Client: I have an antibody Fv aimed at an RNA polymerase alpha subunit C-terminal domain-containing protein from an uncultured Caudovirales phage.

Starting design: VH: DVQLQESGPSLVKPSQTLSLTCSVTGDSSKVKSLSWIRKFPGNRLEYMGYVLYYGPGGYNPSLKSRISITRDTSKNQYYLDLNSVTTEDTATYYCANRRMIYWGQGTLVTVSA VL: DIVLTQSPATLSVTPGNSVSLSCRASQSVGSGLHWYQQKSHESPRLLIKYATTLESGIPSRFRGRGRGTRFRLSINSVETEDFGMYFCQQLYSNPLTFGGGTKLEIK

Target: MKKITEKEYQNALSICLAYQVQIENEISSINKSSNQILLIDLLGNGEFSPRFFNSLCQKLDLVTLFDLFQLNRKQILGIRGCGKYTLYEFDKLKEKYK

Folding the sequences together gives this model.
């Protein structure tokens, strides 16, 4: 019978703990309003590209997801460096946090 | 370079409206959304609220019935109106961009009878 | 409202020594915390943004650490120009709030 090594046990435990953290974060995310969601945290979580953050969020001096959602698509396209991919990322956020 | 400058009266009587202007000069592209902050005697800072370049503002709930923050994009100017002031509104008033990187020098407003 | 508690209220230090200032939040603010310096008769100056990121033009002797509810600002080898008030400020939840400040003064 094949013995399980201590390394295999610790790896499996690490995966279980990481999954628990992931589920807790997802539940916490669901309960937040857009006024409590920092754009810097979304960037850190990979919700949008660094280019989206730099060319839109920082250029317009935005802090929260609520600030971002006050923009319409025409206003976004009027910003130098913002085009179709910027709108794609914006639309993804709108759908996820509707 | 960008510069923010507060202007308005230094003395206001109780029950009147305190009106301040923030003028943005230099590289005004660095300031789009704007905040107002005040510092009371005793060094307590209070975030009063903000206005977005494209959109509405948000106000501190303690001030919501009395405060208005507006802007005139053609003049690169932002405005604070605080109604029905009392002596407790005596403070140094600052404007700063929404992320609070660029600050004005502040203007002291005294409310006294 | 999220209450930010700064300690100590006053910190006396001889130039050349290092100090650490504390800011504690009444609930988690993630990384949404800024540190400001304010000297007499000046406007606040941003030192550290989002808990750990040094603002452009700020000397590297300033360092921010922390996440969640506990934050620290460290100053290695304090210089005479560093004396003044230090404020933390949270950006996590409206209304945005500031700590009560720590006065850094010469011993």
């Amino acid at each position: 019978m094949k013995k399980i090594t201590e390394k295999e046990y610790q790896n499996a435990l690490s995966i279980c703990l990481a999954y628990q953290v992931q589920i807790e974060n997802e539940i916490s995310s669901i309960n937040k309003s857009s006024n409590q969601i920092l754009l810097i945290d979304l960037l850190g979580n990979g919700e949008f590209s660094p280019r989206f953050f730099n060319s839109l969020c920082q250029k317009l001096d935005l802090v929260t997801l609520f600030d971002l959602f006050q923009l319409n698509r025409k206003q976004i396209l009027g910003i130098r460096g913002c085009g179709k991919y910027t709108l794609y990322e914006f639309d993804k956020l709108k759908e996820k946090y509707k | 370079d960008v510069q923010l400058q507060e202007s308005g009266p230094s003395l206001v009587k109780p029950s009147q409206t305190l009106s301040l202007t923030c003028s943005v000069t230099g590289d005004s592209s660095k300031v789009k959304s704007l905040s107002w902050i005040r510092k009371f005697p005793g060094n307590r800072l209070e975030y009063m609220g903000y206005v977005l370049y494209y959109g509405p503002g948000g106000y501190n709930p303690s001030l919501k019935s009395r405060i208005s923050i507006t802007r005139d994009t053609s003049k690169n100017q932002y405005y604070l109106d605080l109604n029905s002031v009392t002596t407790e509104d005596t403070a140094t008033y600052y404007c700063a961009n929404r992320r609070m990187i660029y600050w004005g020098q502040g203007t002291l407003v005294t409310v006294s009878a | 409202d999220i209450v930010l508690t700064q300690s100590p209220a006053t910190l006396s230090v001889t130039p050349g020594n290092s100090v650490s200032l504390s800011c504690r939040a009444s609930q988690s603010v993630g990384s949404g915390l800024h540190w400001y310096q304010q000297k007499s008769h000046e406007s606040p100056r941003l030192l550290i943004k989002y808990a750990t990121t040094l603002e452009s033009g700020i000397p590297s002797r300033f360092r921010g650490r922390g996440r969640g509810t506990r934050f620290r600002l460290s100053i290695n080898s304090v210089e005479t120009e560093d004396f003044g008030m230090y404020f933390c400020q949270q950006l996590y939840s409206n209304p945005l709030t500031f700590g009560g400040g720590t006065k850094l003064e010469i011993k």

How does it sit?

Consultant: It has no reliably predicted placement on the target. All structures and binding effects here come from a model, not an assay. Numbering runs sequentially along each chain, and binder residues are marked heavy or light.

Client: What does heavy G55->L, in CDR-H2, do?

Consultant: Predicted binding is reduced. Leucine restricts the backbone more than glycine, but neither version settles into a pose that could reveal the cause. The starting design remains the template, the best so far.

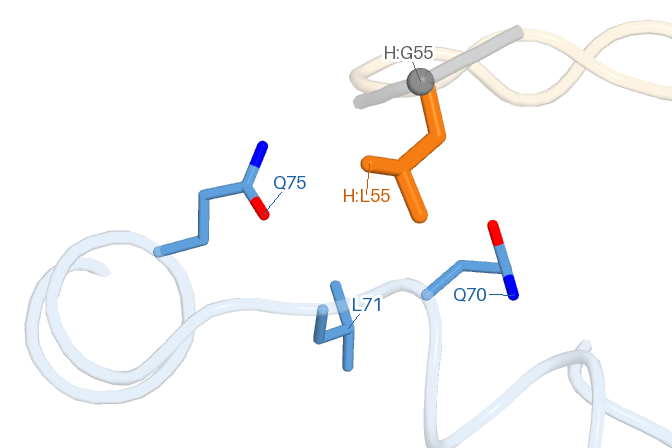
Heavy G55->L near target Q70, L71 and Q75, with the old binder laid onto the new pose (old side chain gray, new orange, target blue). The close-ups each come from a single predicted structure, whose polar contacts are dashed; the text goes by what most predictions agree on, which may be fewer bonds.

Client: And light L91->S, in CDR-L3?

Consultant: It is predicted to bind more weakly, so the template stays. A hydrophobic side chain becomes small and polar, but the placement is too uncertain to name a lost contact.

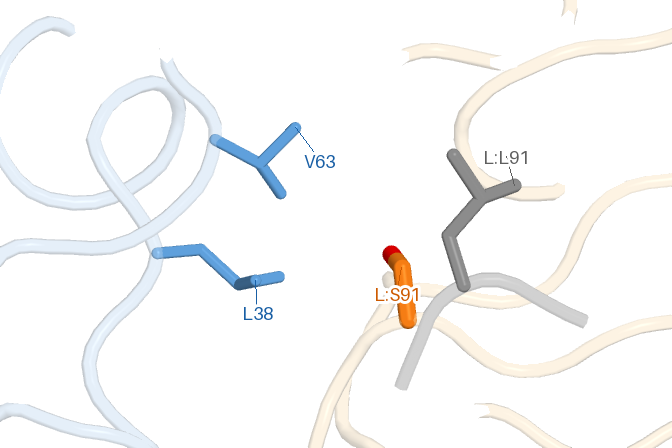
Light L91->S near target L38 and V63.

Client: What about light L91->F, Y92->F and S93->K together?

Consultant: Predicted binding is essentially unchanged. CDR-L3 gains a ring and a positive charge and loses hydroxyls, still without a dependable pose. None is kept.

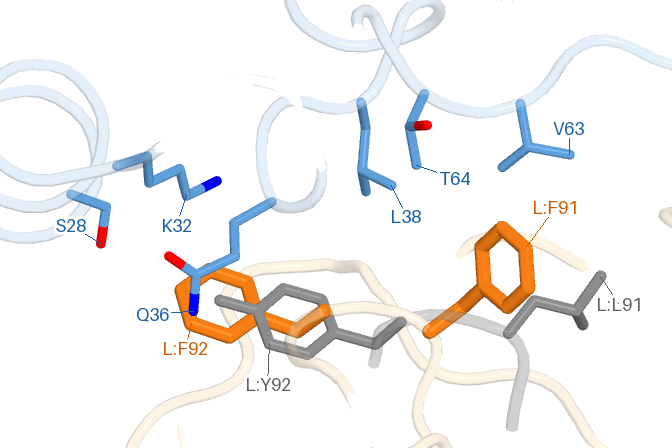
Light Y92->F and L91->F near target Q36, L38 and V63.

Client: And light Y92->W alone?

Consultant: It is computed to be about neutral. The larger ring leaves the placement unresolved, and the template stands.

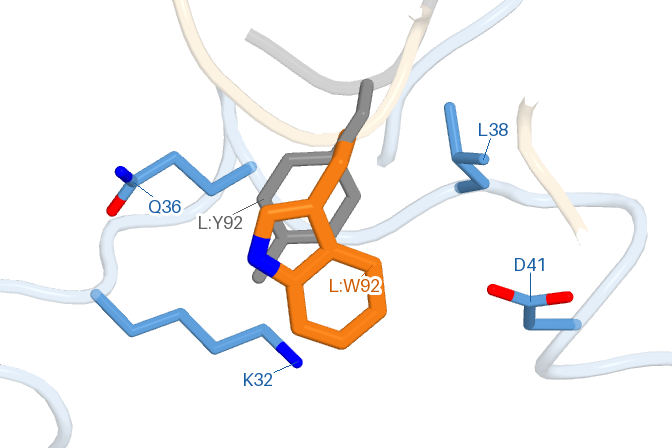
Light Y92->W near target Q36, L38 and D41.

Client: How does heavy Y50->F fare with light G30->S?

Consultant: Predicted binding is improved, and both enter the template. A defined pose appears: light S30 in CDR-L1 hydrogen-bonds to target D41, while heavy F50 in CDR-H2 just grazes target D67. A hydroxyl suits a carboxylate, though this step cannot separate the swaps.

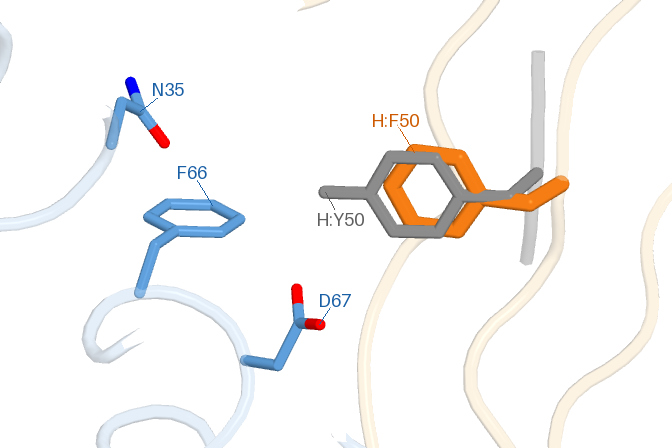
Heavy Y50->F near target F66 and D67.

Client: What of heavy P56->V, N97->G and R99->Y, plus light Y92->A?

Consultant: That set is predicted to impair binding severely and is dropped. In the template, heavy N97 and R99 in CDR-H3 hold target D61 by a hydrogen bond and a salt bridge. Heavy P56 rests on target Q70, and light Y92 on target L38. Disturbing them all probably explains why the pose is lost.

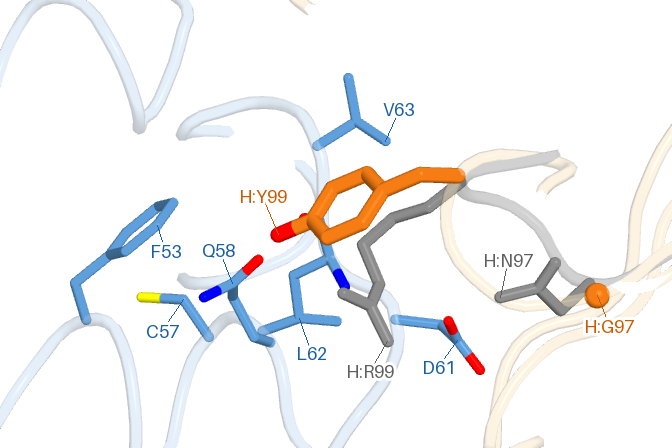
Heavy R99->Y and N97->G, laid onto the earlier pose, near target Q58 and D61.

Client: And heavy R98->H, in CDR-H3?

Consultant: Predicted binding is about unchanged. Both side chains lie against target D61 and V63. The salt bridge to target D67 becomes a hydrogen bond, and heavy S33 gains contact with target D61, perhaps compensating. The template keeps arginine.

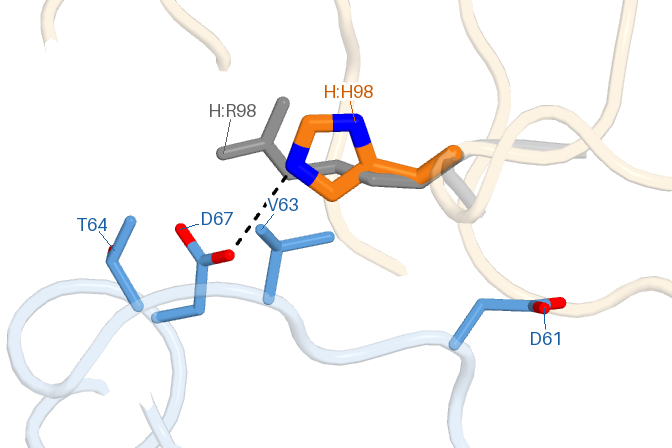
Heavy R98->H near target D61, V63 and D67.

Client: What about heavy S33->F and R99->D with light S31->D?

Consultant: The variant is predicted to bind far more weakly and is set aside. No clear pose remains. Previously, heavy S33 in CDR-H1 hydrogen-bonds to the target L60 backbone, heavy R99 pairs with target D61, and light S31 hydrogen-bonds to target D41. The new aspartates plausibly repel those acids, and phenylalanine may crowd the backbone.

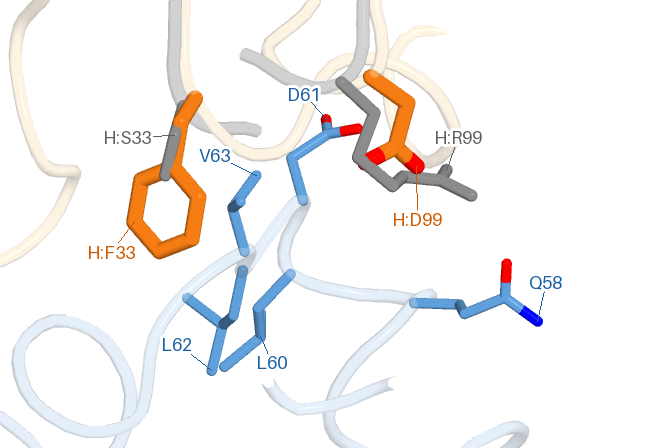
Heavy R99->D and S33->F, laid onto the earlier pose, near target L60 and D61.

Client: And light Y92->L?

Consultant: It outperforms the template in silico and replaces it. Both residues lean on target L38, so the contacts hardly explain the gain. Leucine may simply fit that aliphatic neighbor better.

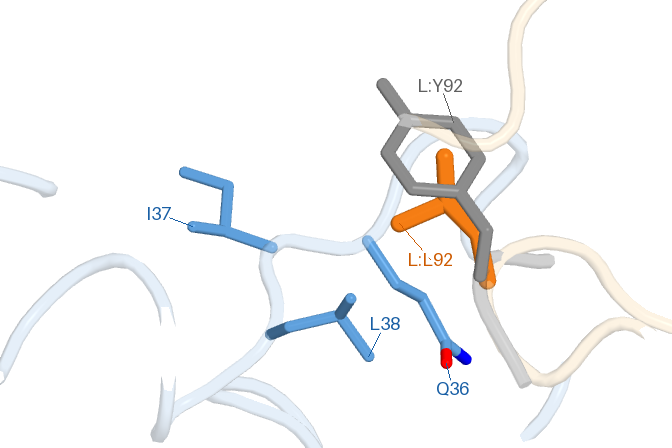
Light Y92->L near target Q36, I37 and L38, with the old binder laid onto the new pose.

Client: What does heavy G58->V do in CDR-H2?

Consultant: It is computed to be favorable and is carried forward. Glycine has no lasting target contact, whereas valine meets target F66 as the pose shifts. Covering that hydrophobic ring is a plausible benefit.

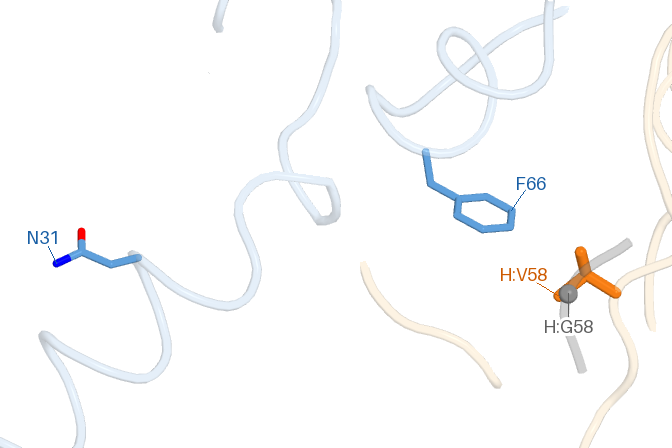
Heavy G58->V near target N31 and F66.

Client: How about heavy L52->N, Y54->N and V58->P with light G32->S?

Consultant: Predicted binding is greatly reduced, so the template holds. There, heavy L52 lies against target D67 and Q70, heavy Y54 covers target L60, L71 and Q75, and heavy V58 meets target F66. Light G32 only brushes target L38. The variant loses its pose, perhaps because polar asparagines replace that packing poorly or proline distorts the loop.

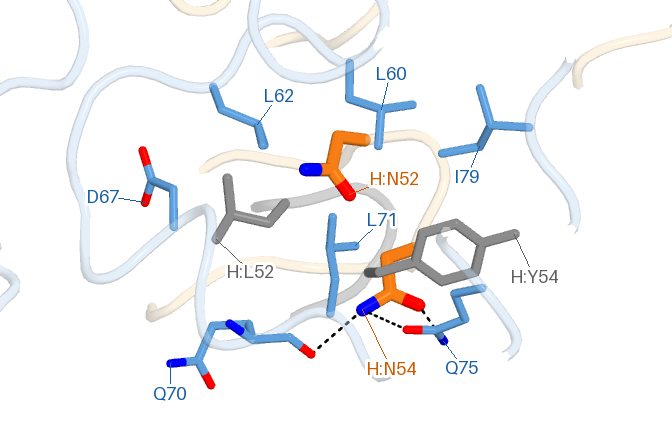
Heavy Y54->N and L52->N near target L60, D67, Q70 and L71.

Client: And heavy S33->K with light L92->Y?

Consultant: The pair underperforms by a wide margin in silico and is discarded. The template's hydrogen bond from heavy S33 to target L60, and light L92's packing along target Q36, I37 and L38, give way to an uncertain placement. Tyrosine reverses an earlier gain, and lysine may be too long.

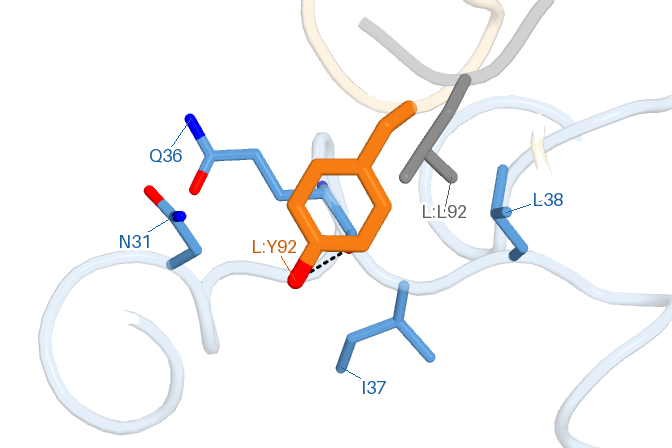
Light L92->Y near target Q36, I37 and L38.

Client: What of heavy L52->F, Y54->V and R99->K, plus light S30->D?

Consultant: They are computed to be strongly unfavorable, and none is kept. In a shifted pose, heavy F52 trades target Q70 for L62, heavy V54 no longer reaches target L60 or L71, and heavy K99 lacks the salt bridge to target D61. Light D30 pairs with target K32 but puts a negative charge beside target D41, the serine's former partner. Any of these could contribute.

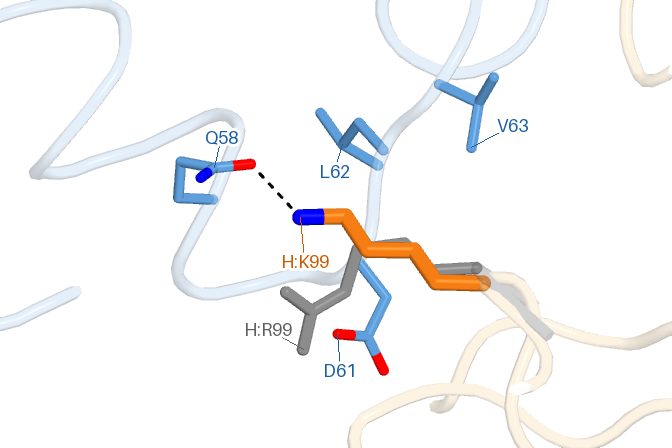
Heavy R99->K near target Q58 and D61, with the old binder laid onto the new pose.

Client: And heavy F50->Y by itself?

Consultant: Predicted binding is roughly unchanged. Where phenylalanine only skims target D67, tyrosine presses against it and donates a hydrogen bond, and the pose shifts. An added bond need not bring a net gain. The template keeps phenylalanine.

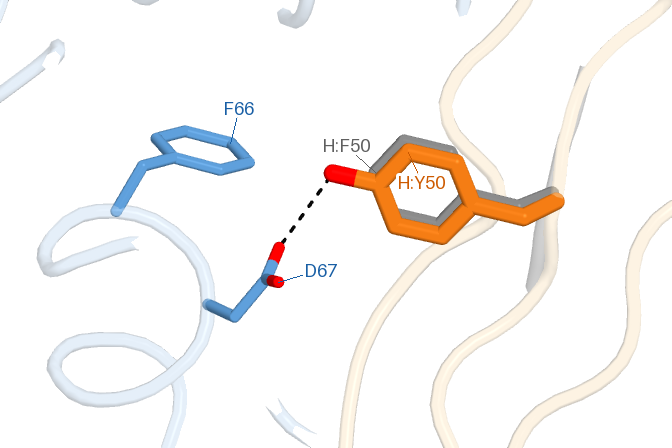
Heavy F50->Y near target F66 and D67, with the old binder laid onto the new pose.

Client: What about heavy S33->R, N97->L and R98->K?

Consultant: This step is predicted to impair binding greatly, and the template stays. Heavy R33 gains salt bridges to target D61 and D67, but heavy L97 loses the hydrogen bond to target D61, and heavy K98 gives up target V63 and D67. Light S31 also releases target D41. The new charge pairs apparently cannot repay those losses.

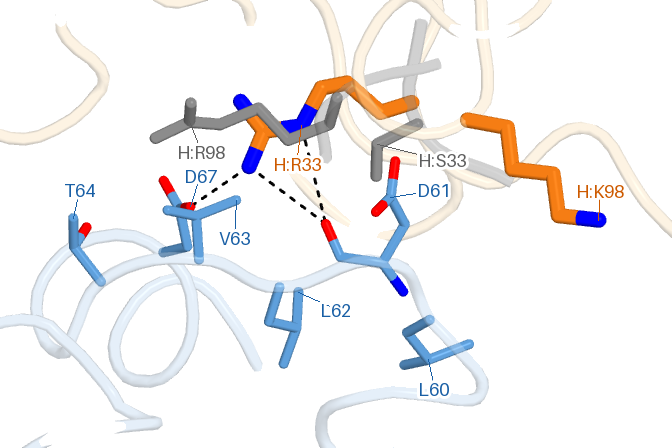
Heavy S33->R and R98->K near target D61, V63 and D67.

Client: And heavy S33->A, L34->A, F50->Y and Y54->F?

Consultant: The variant is predicted to bind more tightly and becomes the template. Heavy A33 gives up the hydrogen bond to target L60, while heavy position 34 has no stable target contact either way. Heavy Y50 hydrogen-bonds to target D67. Heavy F54 keeps target L71 and Q75, leaving target L60 to heavy Y53. A backbone hydrogen bond to target D61 passes from heavy K32 to heavy R98. The loops may settle better, but no single swap earns the credit, and the tyrosine alone is about neutral.

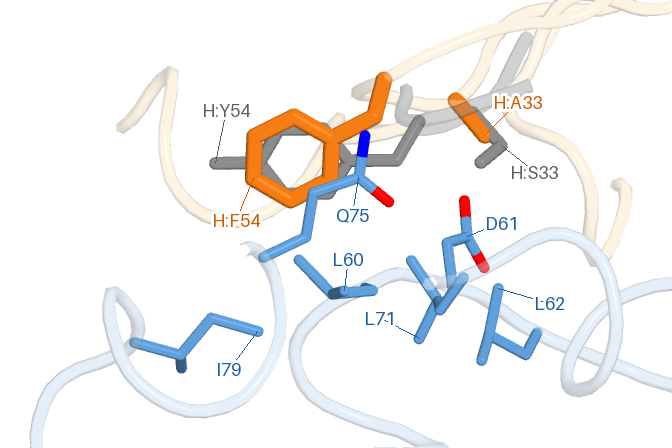
Heavy Y54->F and S33->A near target L60, D61, L71 and Q75.

Client: How does heavy R99->G fare with light E55->Q and S93->P?

Consultant: Predicted binding is improved, and all are kept. Heavy G99 loses the salt bridge to target D61 and the hydrogen bond to target Q58, yet its backbone still bonds to target D61. Light P93 adds packing against target N35 and bonds through its backbone to target Q36, the serine's former partner. Light Q55 in CDR-L2, like the glutamate, makes no persistent contact. Heavy V58 leaves target F66, and light L92 leaves target I37. Proline may steady CDR-L3, and shedding an acid may suit this acidic site, but neither effect is isolated.

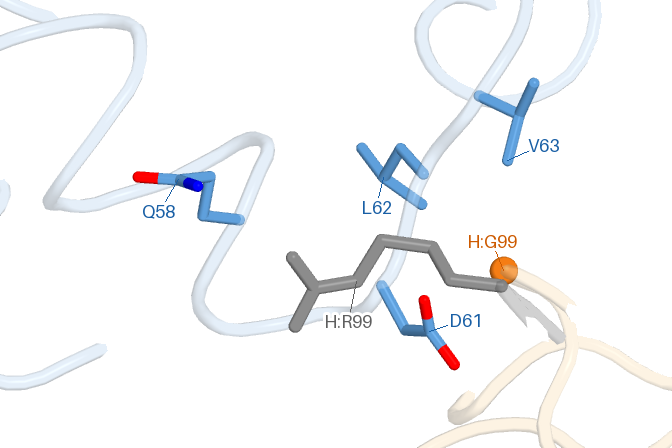
Heavy R99->G near target Q58 and D61.

Client: Which design is best overall?

Consultant: This last template, which far outperforms the start in silico and has a confidently modelled interface: VH: DVQLQESGPSLVKPSQTLSLTCSVTGDSSKVKAASWIRKFPGNRLEYMGYVLYFGPGVYNPSLKSRISITRDTSKNQYYLDLNSVTTEDTATYYCANRGMIYWGQGTLVTVSA VL: DIVLTQSPATLSVTPGNSVSLSCRASQSVSSGLHWYQQKSHESPRLLIKYATTLQSGIPSRFRGRGRGTRFRLSINSVETEDFGMYFCQQLLPNPLTFGGGTKLEIK

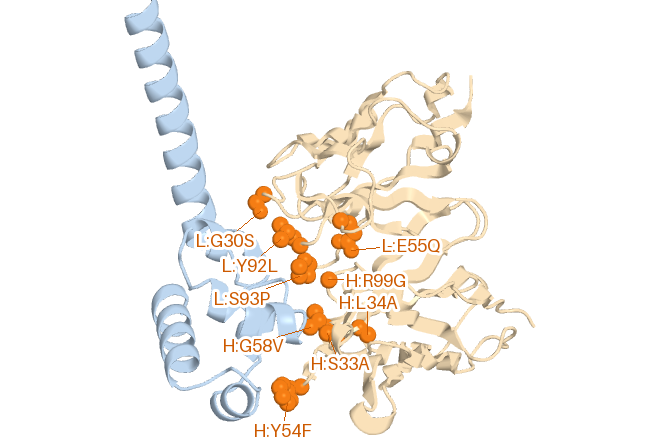
The final complex, with the target pale blue, the binder pale orange and side chains differing from the start as orange spheres.

Client: So what does this target want?

Consultant: The predictions favor hydrogen-bond donors and well-placed positive charge around its aspartates. Target D61 takes heavy N97 and the backbone of heavy R98 and G99, so a salt bridge there is dispensable. Target D67 takes heavy R98 and Y50, although histidine and phenylalanine, respectively, do about as well. Target D41 takes the hydroxyls of light S30 and S31 and the charge of framework residue light R67.

Around these, they favor nonpolar packing: heavy L52 and P56 against target Q70, the rings of heavy Y53 and F54 over target L60 and L71, light L92 on target L38, and light P93 on target N35. Only light Y92->L and heavy G58->V improve predicted binding as single swaps, and the valine's contact does not persist.

They argue against acids at light 30 or 31, bulky residues at heavy 33, shrinking the ring at heavy 54, and replacing heavy N97. Those warnings all come from combined swaps, so each remains an inference.